User: What chemical problem does this site on the Peptidase C39-like domain-containing protein, from an unclassified Caudoviricetes phage, pose for an 82-residue minibinder?
Target: MERWVYFNPNPAGNRVGDCAVRAICKALELDWETVFTGLMVYACSLSDMPSANYVWGSYLARHGYHRKLVEQSERYIYTVNDFCADHPNGTYILCIDGHVVTVQDGKYYDTWDSGNEVPVYYWERSLQK
Starting binder: DNIEDVDPNEAIRRLERSGDREELELMNRIRLYYKALYYMRSYGRRSREYRRNRRIAREFAPRKSEIREFLRALKEAVERDQ

Predicted starting complex, target first:
Amino acid sequence: MERWVYFNPNPAGNRVGDCAVRAICKALELDWETVFTGLMVYACSLSDMPSANYVWGSYLARHGYHRKLVEQSERYIYTVNDFCADHPNGTYILCIDGHVVTVQDGKYYDTWDSGNEVPVYYWERSLQK
Amino acid sequence: DNIEDVDPNEAIRRLERSGDREELELMNRIRLYYKALYYMRSYGRRSREYRRNRRIAREFAPRKSEIREFLRALKEAVERDQ
């Protein structure tokens, strides 16, 4: 309901195609150009696009995040909204089939209402040391 | 060793600080190329914006050797700075 926050850091105003950059901008509190430029380095090194899961995932891993599967049930569908309700504190980057969205403090930040989407895995900050 | 073992944004900052003109121009061309490809994902194939970014991508497409030069320059910039 009130968990969606419209968020678009893209300097050209594009609302599609850059969801990984957008999500990382929110999670790391960096501007679009900074995140994109960092992803470009990994795109060059890994020979893929900045939008490739391995590329932006490697960027997150370098910034202290690790990946975990979302537990789904045979009896109910677990959505982005459900994830927000269960995670009222903290920052998480959720991966959905074909989309990426950041949840922070129980709200999701996106250019459209992705609250009914079904996440497959998420990134969370690794414990230091 | 591997550029993936360093903070990519720090590597960029160090190259911006210490790189020669040719290294900075190469970095900027590669940036324009990847940005153009990335923006093409946001526009329909018949749009003016898509066609503009396609032209940019064709103009700035780096050779494989230029990608290697860029990555080497980043690694050297990190190693050079104590």
């Amino acid at each position: 309901m009130e968990r969606w926050v419209y968020f678009n850091p893209n300097p050209a105003g594009n609302r599609v195609g850059d969801c990984a950059v957008r999500a990382i901008c929110k999670a790391l509190e960096l501007d679009w150009e900074t995140v994109f430029t960092g992803l470009m380095v990994y795109a060059c090194s890994l020979s893929d696009m900045p939008s490739a899961n391995y590329v932006w995932g490697s960027y997150l891993a370098r910034h202290g995040y690790h990946r975990k599967l979302v537990e789904q049930s045979e009896r109910y569908i677990y959505t982005v909204n459900d994830f927000c309700a269960d995670h009222p504190n903290g920052t998480y980057i959720l991966c959905i089939d074909g989309h990426v969205v950041t949840v922070q403090d129980g709200k999701y930040y996106d250019t459209w209402d992705s609250g009914n989407e079904v996440p497959v895995y998420y990134w969370e900050r690794s414990l230091q040391k | 060793d591997n550029i993936e073992d360093v903070d990519p944004n720090e590597a960029i900052r160090r190259l911006e600080r210490s790189g020669d003109r040719e290294e900075l121009e190469l970095m900027n061309r590669i940036r324009l190329y990847y940005k153009a490809l990335y923006y093409m994902r946001s526009y329909g194939r018949r749009s003016r914006e898509y066609r503009r970014n396609r032209r940019i991508a064709r103009e700035f497409a780096p050779r494989k050797s230029e990608i290697r030069e860029f990555l080497r320059a980043l690694k050297e910039a990190v190693e050079r700075d104590q």

Advisor: The site mixes exposed nonpolar side chains on helices with polar and charged groups, many in neighbouring loops. A binder has to cover the former without stranding the latter away from water. All structures and binding effects here come from computational prediction, not measurement.

User: Compare the binder variant p.Glu4Arg/p.Lys35Ser with the starting design, our current lead. Which binds more tightly?

Advisor: The current lead is predicted to. In the binder's opening loop, Arg4 still touches target Tyr42 and Leu46 but loses Glu4's backbone hydrogen bond to Tyr42 and its hydrogen bond to Ser45. In helix 2, Ser35 gives up the salt bridge to target Glu33 and the contact with Trp32. Either mutation could be responsible.

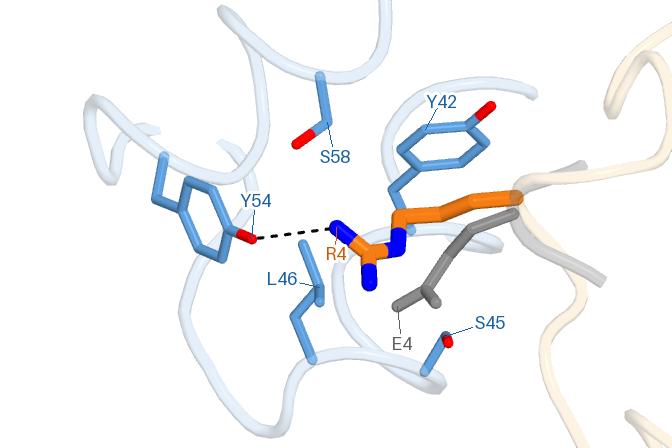
Binder p.Glu4Arg near target Tyr42, Ser45 and Leu46, with the old side chain gray, the new one orange and target residues blue. Dashes in these pictures mark polar contacts in a single prediction; only those that persist from model to model count as bonds in the text.

User: My colleague thinks p.Ile30Gln/p.Tyr38Asn binds more poorly than the current lead. Is that true?

Advisor: Yes, it is predicted to be far weaker, with no reliable binding arrangement. Both positions lie in helix 2, where Ile30 rests on target Met40 and Tyr38 fits among target Asp18, Val21, Trp32, Phe36, Pro50 and Ser51. Polar amides probably replace that nonpolar surface poorly.

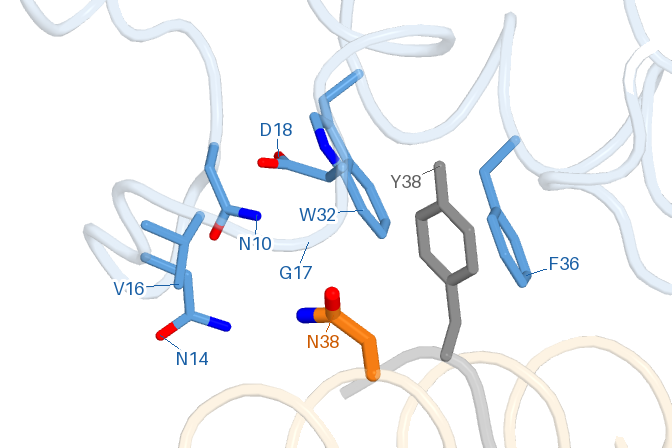
Binder p.Tyr38Asn, overlaid on the lead's pose, near target Asp18, Trp32 and Phe36.

User: Should I prioritize p.Tyr38Phe/p.Phe60Asn?

Advisor: There is no particular reason to; predicted binding is about the same, so the lead stays. Phe38 occupies much the same pocket, gaining target Gly17 and losing Pro50, which suggests the hydroxyl is dispensable. Position 60, in helix 3, has no consistent target contact with either side chain.

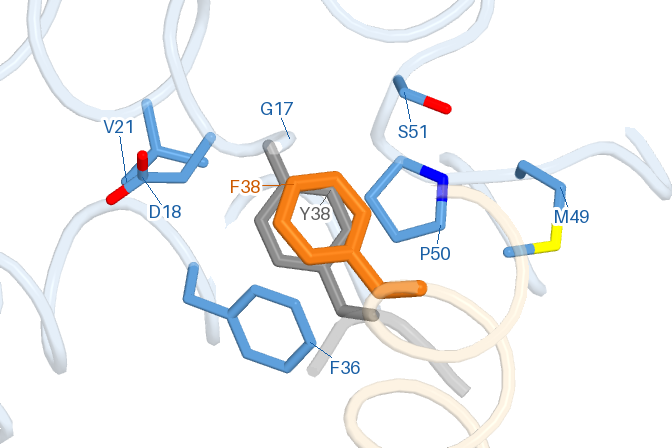
Binder p.Tyr38Phe near target Gly17, Val21, Phe36 and Pro50.

User: Is binding preserved in p.Ile3Val/p.Ile12Thr?

Advisor: No, it is predicted to fall. Loop residue Val3 settles against target Val41, which Ile3 only grazes. In helix 1, Thr12 keeps target Thr37 but loses Val41, and binder Asn9 loses its hydrogen bond to the target's Thr34 backbone. A hydroxyl may suit this largely nonpolar spot poorly.

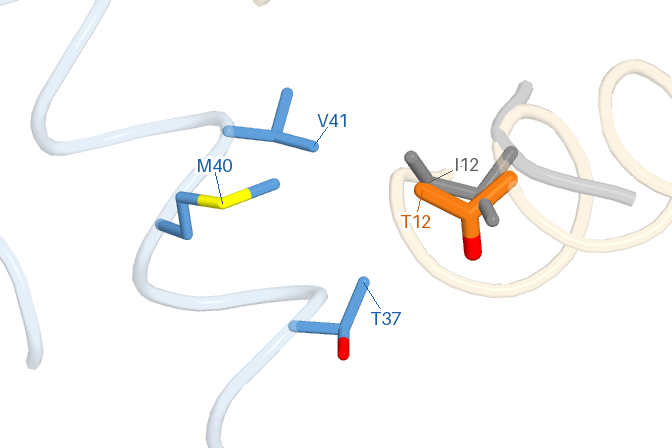
Binder p.Ile12Thr near target Thr37, Met40 and Val41.

User: Which binds more tightly, p.Pro8Phe/p.Leu26Val/p.Tyr34Phe or the current lead?

Advisor: The lead, by a wide predicted margin; the variant finds no convincing pose. In helix 1, Pro8 nestles against target Gly38, Val41, Tyr42 and Tyr59, where phenylalanine may be too large. In helix 2, Leu26 has no steady contact, while Tyr34 lies across target Phe36, Met40, Ala43, Cys44 and Pro50. The mutations' effects cannot be separated.

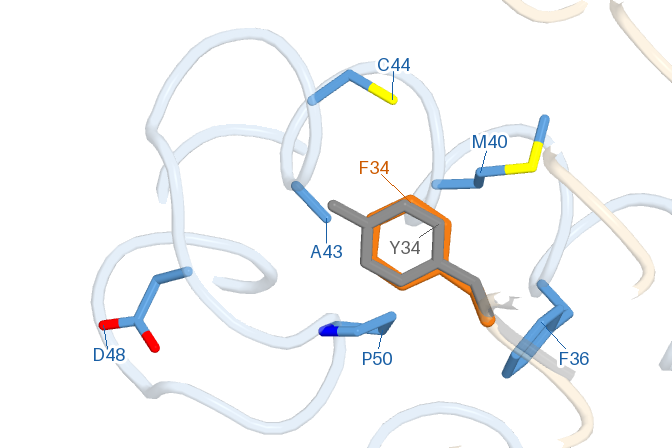
Binder p.Tyr34Phe near target Phe36, Met40, Cys44 and Pro50.

User: Is my colleague right that p.Glu4Leu/p.Arg31Leu/p.Tyr38Phe binds more poorly?

Advisor: No, it is predicted to bind more strongly, and it becomes the current lead with all three mutations. Leu4 lets go of target Ser45 but keeps Tyr42, Leu46 and the backbone hydrogen bond to Tyr42, which binder Val6 now also bonds. In helix 2, Leu31 adds target Phe36 to Arg31's Met40 contact, and Phe38 retains the tyrosine's partners. Since Phe38 appeared in a neutral variant earlier, the leucines plausibly help by replacing charges against nonpolar surface.

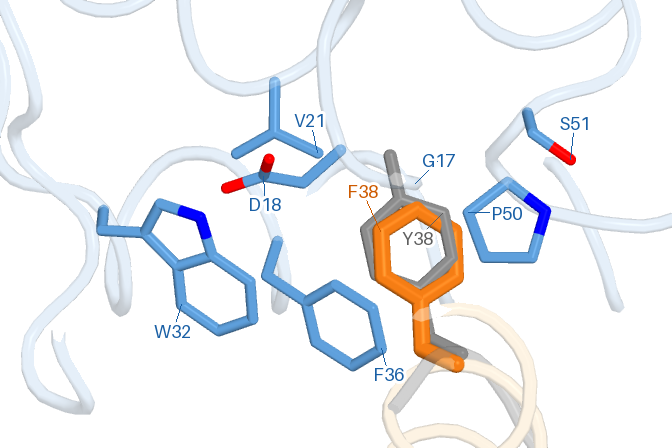
Binder p.Tyr38Phe near target Val21, Trp32, Phe36 and Pro50.

User: Does p.Val6Ile/p.Tyr34Gly deserve priority?

Advisor: Not especially; computed binding is about level, and the lead stands. Loop residue Ile6 keeps the backbone bond to target Tyr42. Gly34 only skims target Phe36 and Met40, abandoning the tyrosine's broad footprint, and binder Ile30 and Phe70 lose target Met40. Small gains at target Ser45 and Thr37 do not clearly explain this tolerance.

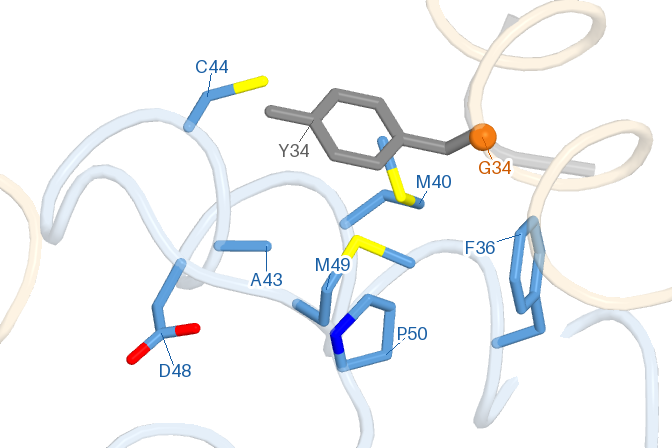
Binder p.Tyr34Gly near target Phe36, Met40, Met49 and Pro50.

User: Does p.Pro8Gln/p.Ile12Leu/p.Phe38Glu preserve binding?

Advisor: No, predicted binding drops sharply, and no dependable pose emerges. Glu38 would put a negative charge in a largely nonpolar pocket beside target Asp18. That is a likely cost, though Gln8 and Leu12 also reshape the helix 1 surface that meets target Val41.

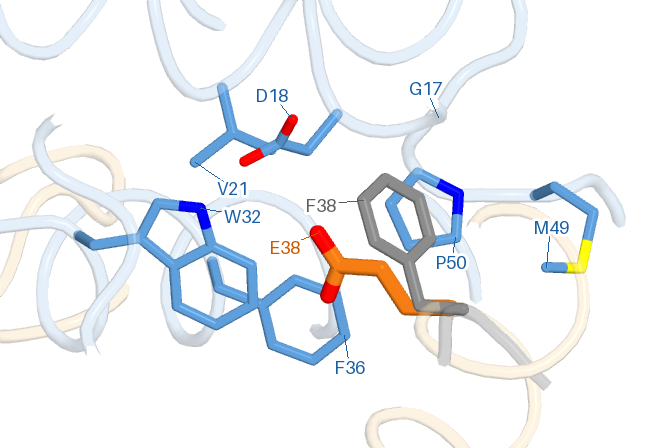
Binder p.Phe38Glu, overlaid on the lead's pose, near target Asp18, Val21 and Trp32.

User: How does p.Asn9Ser/p.Tyr43Phe/p.Phe70Leu compare with the current lead?

Advisor: The lead is predicted to bind far more tightly. The shorter Ser9 loses Asn9's hydrogen bonds to target Tyr59 and the Thr34 backbone. In helix 4, Leu70 hardly reaches target Met40, whereas Phe70 covers Met40 and Cys44. Loop residue Phe43 loses only a faint touch on target Asn14, so the other two are likelier causes.

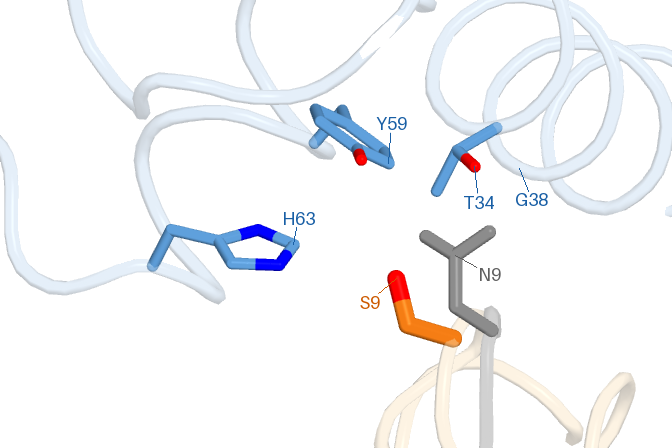
Binder p.Asn9Ser near target Thr34 and Tyr59.

User: My colleague expects p.Pro8Ala/p.Leu71Lys to bind more poorly. Do you agree?

Advisor: Yes, it is modelled as much weaker. Ala8 keeps most of proline's partners but loses target Tyr59, and binder Leu4 loses its backbone bond to target Tyr42. In helix 4, Lys71 keeps target Cys44 but loses Ser45. Both the loss of proline's rigidity and the new charge could contribute.

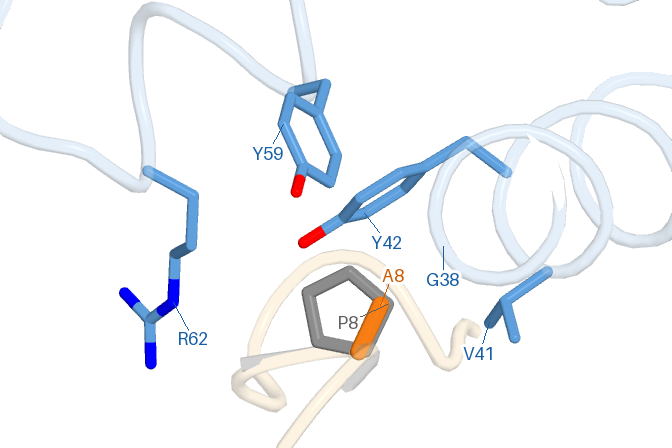
Binder p.Pro8Ala near target Gly38, Val41, Tyr42 and Tyr59.

User: Should p.Ile3Phe/p.Tyr34Glu be a priority?

Advisor: No, predicted binding falls steeply. Phe3 touches target Val41 just as Ile3 does in this lead. Glu34 retains only target Met40, while binder Phe38 loses target Val21 and binder Ser42 loses its bond to the target's Val16 backbone. With glycine tolerated at position 34, an ill-placed charge is a better guess than the missing ring.

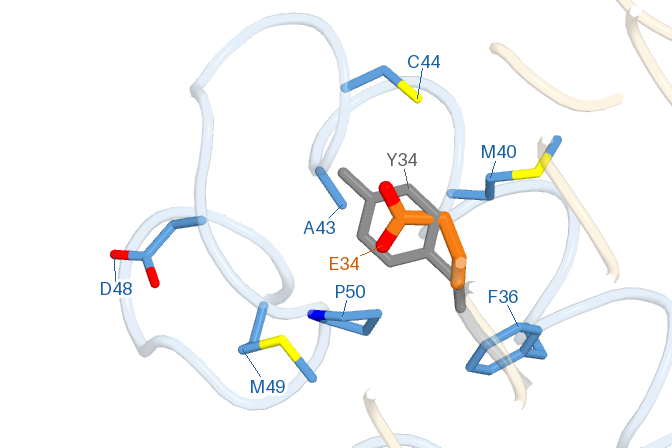
Binder p.Tyr34Glu near target Phe36, Met40 and Asp48.

User: Is binding maintained in p.Ile12Met/p.Lys35Gly?

Advisor: No, it is predicted to be greatly reduced. Met12 keeps target Thr37 and Val41, but Gly35 forfeits the salt bridge to target Glu33, and binder Leu31 and Tyr34 slip off target Phe36. Glycine may also loosen helix 2. As with Ser35, losing the lysine accompanies a decline, though neither variant isolates it.

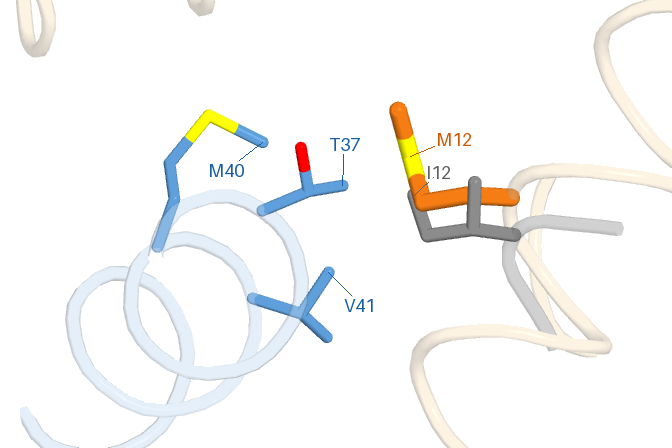
Binder p.Ile12Met near target Thr37, Met40 and Val41.

User: Between p.Tyr34Asp/p.Leu37Met and the current lead, which holds the target better?

Advisor: The lead is expected to, by far; the variant has no trustworthy pose. Asp34 would bring a carboxylate to a mostly nonpolar patch near target Asp48, echoing Glu34. Met37 also replaces the helix 2 leucine resting on target Met49, so the acid remains only a suspect.

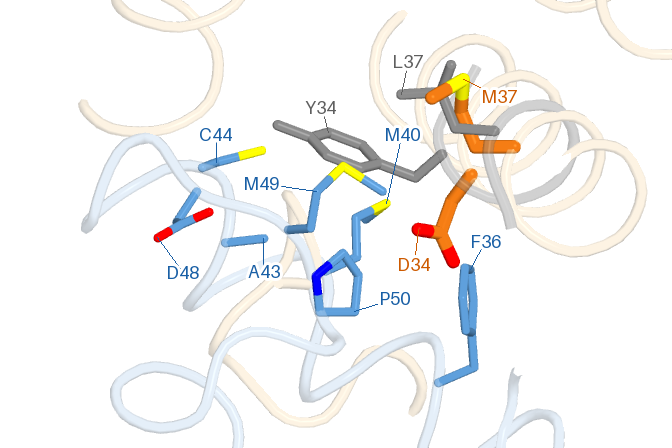
Binder p.Tyr34Asp/p.Leu37Met, overlaid on the lead's pose, near target Met40, Asp48 and Met49.

User: Is p.Asn9Arg/p.Ile30Leu/p.Tyr39Ile a poorer binder, as my colleague believes?

Advisor: Yes, far poorer in the prediction. Arg9 reaches target Leu30 and hydrogen-bonds to His63, but gives up Asn9's bonds to target Thr34 and Tyr59. Binder Leu30 still meets target Met40, while Ile39, in helix 2, loses target Trp32. The new contacts apparently fail to make up for the old ones.

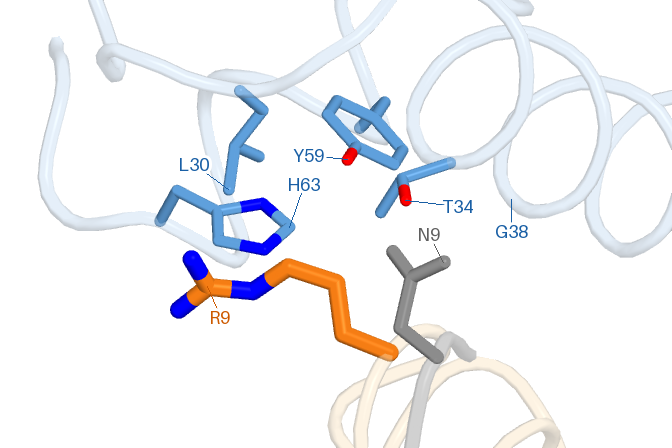
Binder p.Asn9Arg near target Leu30, Thr34, Tyr59 and His63.

User: Would you prioritize p.Asp5Leu/p.Pro8Tyr/p.Phe38Pro?

Advisor: No, predicted binding collapses, leaving no credible pose. Loop residue Asp5 merely brushes target Arg62, so the other changes look more consequential. Tyr8 probably crowds the proline's niche, while Pro38 removes the pocket-filling ring and may distort helix 2.

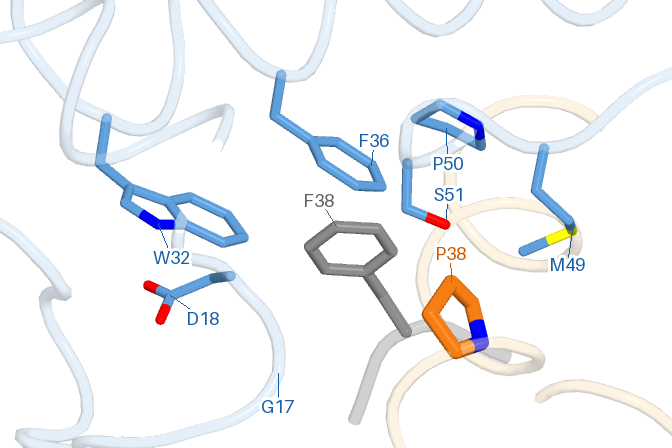
Binder p.Phe38Pro, overlaid on the lead's pose, near target Trp32, Phe36 and Pro50.

User: Is binding preserved with p.Asp7Gln/p.Ser42Met?

Advisor: No, computed binding is much lower. Loop residue Gln7 turns a faint contact with target His63 into a hydrogen bond. At the end of helix 2, Met42 spreads over target Asn14, Gly17 and Asp18 but loses serine's bond to the Val16 backbone. This polar target loop may prefer a small hydrogen-bonding partner.

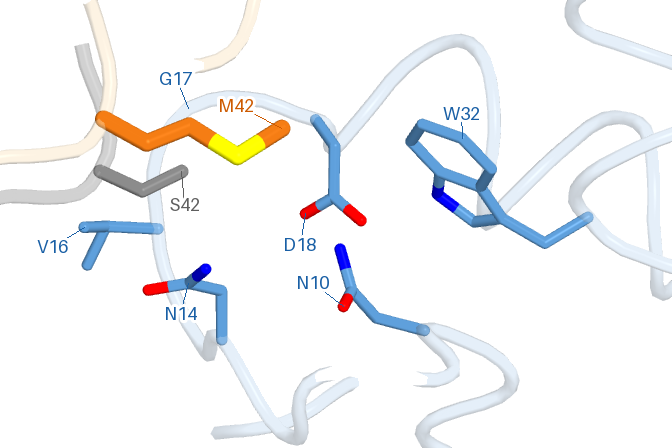
Binder p.Ser42Met near target Asn14, Val16, Gly17 and Asp18.

User: Compare p.Tyr39His/p.Tyr43Phe with the current lead. Which is tighter?

Advisor: Neither; their predicted binding looks equivalent, so the lead is kept. His39 trades packing against target Trp32 for a hydrogen bond to Asn14, perhaps an even exchange. Phe43, like the tyrosine, only grazes target Asn14.

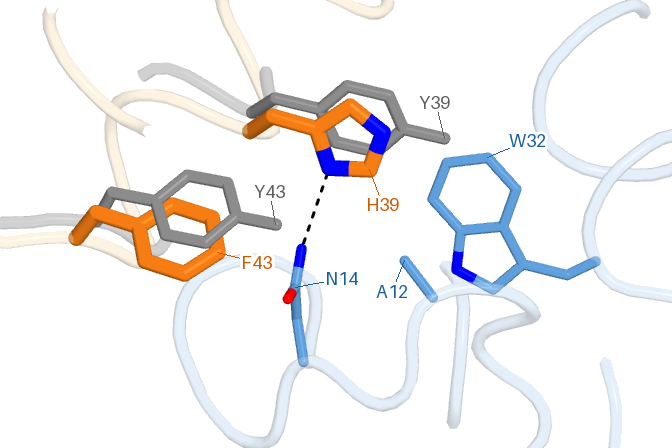
Binder p.Tyr39His/p.Tyr43Phe near target Ala12, Asn14 and Trp32.

User: My colleague suspects p.Leu71Tyr/p.Leu74Trp binds more poorly. What is your opinion?

Advisor: The prediction agrees: binding is far weaker, and the pose is uncertain. In helix 4, Leu71 lies against target Cys44 and Ser45, and Leu74 against Val41. Two large rings probably cannot fit between these helices.

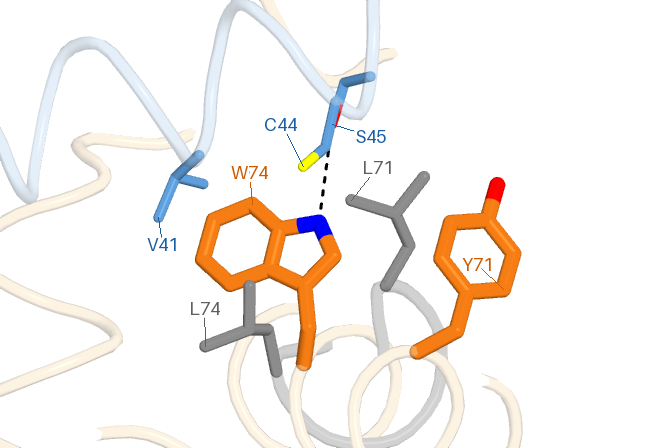
Binder p.Leu71Tyr/p.Leu74Trp near target Val41, Cys44 and Ser45.

User: Should I prioritize p.Ile12Val/p.Met27Phe?

Advisor: Yes, predicted binding rises, and both mutations enter the current lead. In helix 2, Met27 has no consistent contact, whereas Phe27 covers target Thr37 and Met40. Val12 keeps target Thr37 and loses Val41, which binder Phe70 now reaches. Thr12 also loses Val41, so that loss alone does not decide the outcome. The added ring plausibly drives the gain, but it is never tested alone.

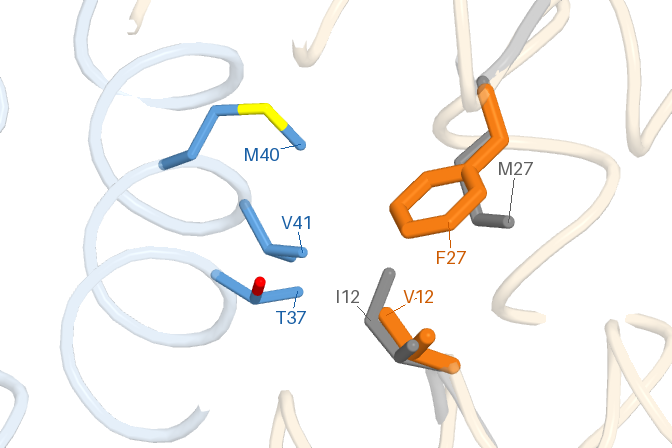
Binder p.Ile12Val/p.Met27Phe near target Thr37, Met40 and Val41.

User: Which design is best overall?

Advisor: The one carrying p.Glu4Leu/p.Ile12Val/p.Met27Phe/p.Arg31Leu/p.Tyr38Phe, which has a confidently modelled interface and is predicted to bind far better than the start.
Final binder: DNILDVDPNEAVRRLERSGDREELELFNRILLYYKALFYMRSYGRRSREYRRNRRIAREFAPRKSEIREFLRALKEAVERDQ

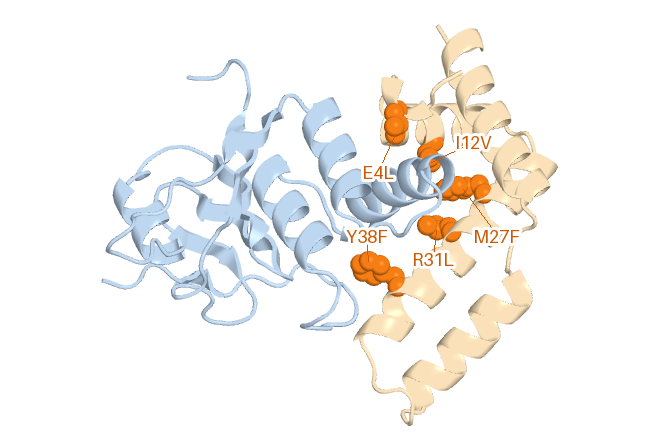
The final complex, with the target pale blue, the binder pale orange and side chains that differ from the start as orange spheres.

User: What does this target want from a binder?

Advisor: The predictions favor well-fitted nonpolar cover along the target helix from Phe36 to Leu46. The binder supplies it with Leu4, a compact Pro8, Val12, Phe27, Ile30 and Leu31, plus Phe70, Leu71 and Leu74 on helix 4. They also favor an aromatic ring at binder position 38, in the pocket lined by target Val21, Trp32 and Phe36.

Around that core, they favor keeping specific polar links: binder Asn9 to target Thr34 and Tyr59, binder Lys35 to target Glu33, binder Ser42 to the target's Val16 backbone, and the opening loop's backbone to target Tyr42. Binder position 34 can tolerate glycine, 39 histidine and 43 phenylalanine.

Because these mutations come in groups, the warnings are inferences. On the binder, the predictions argue against acids at 34 or 38, losing the ring at 38, replacing Pro8, adding charge at 71, and bulky rings at 71 and 74.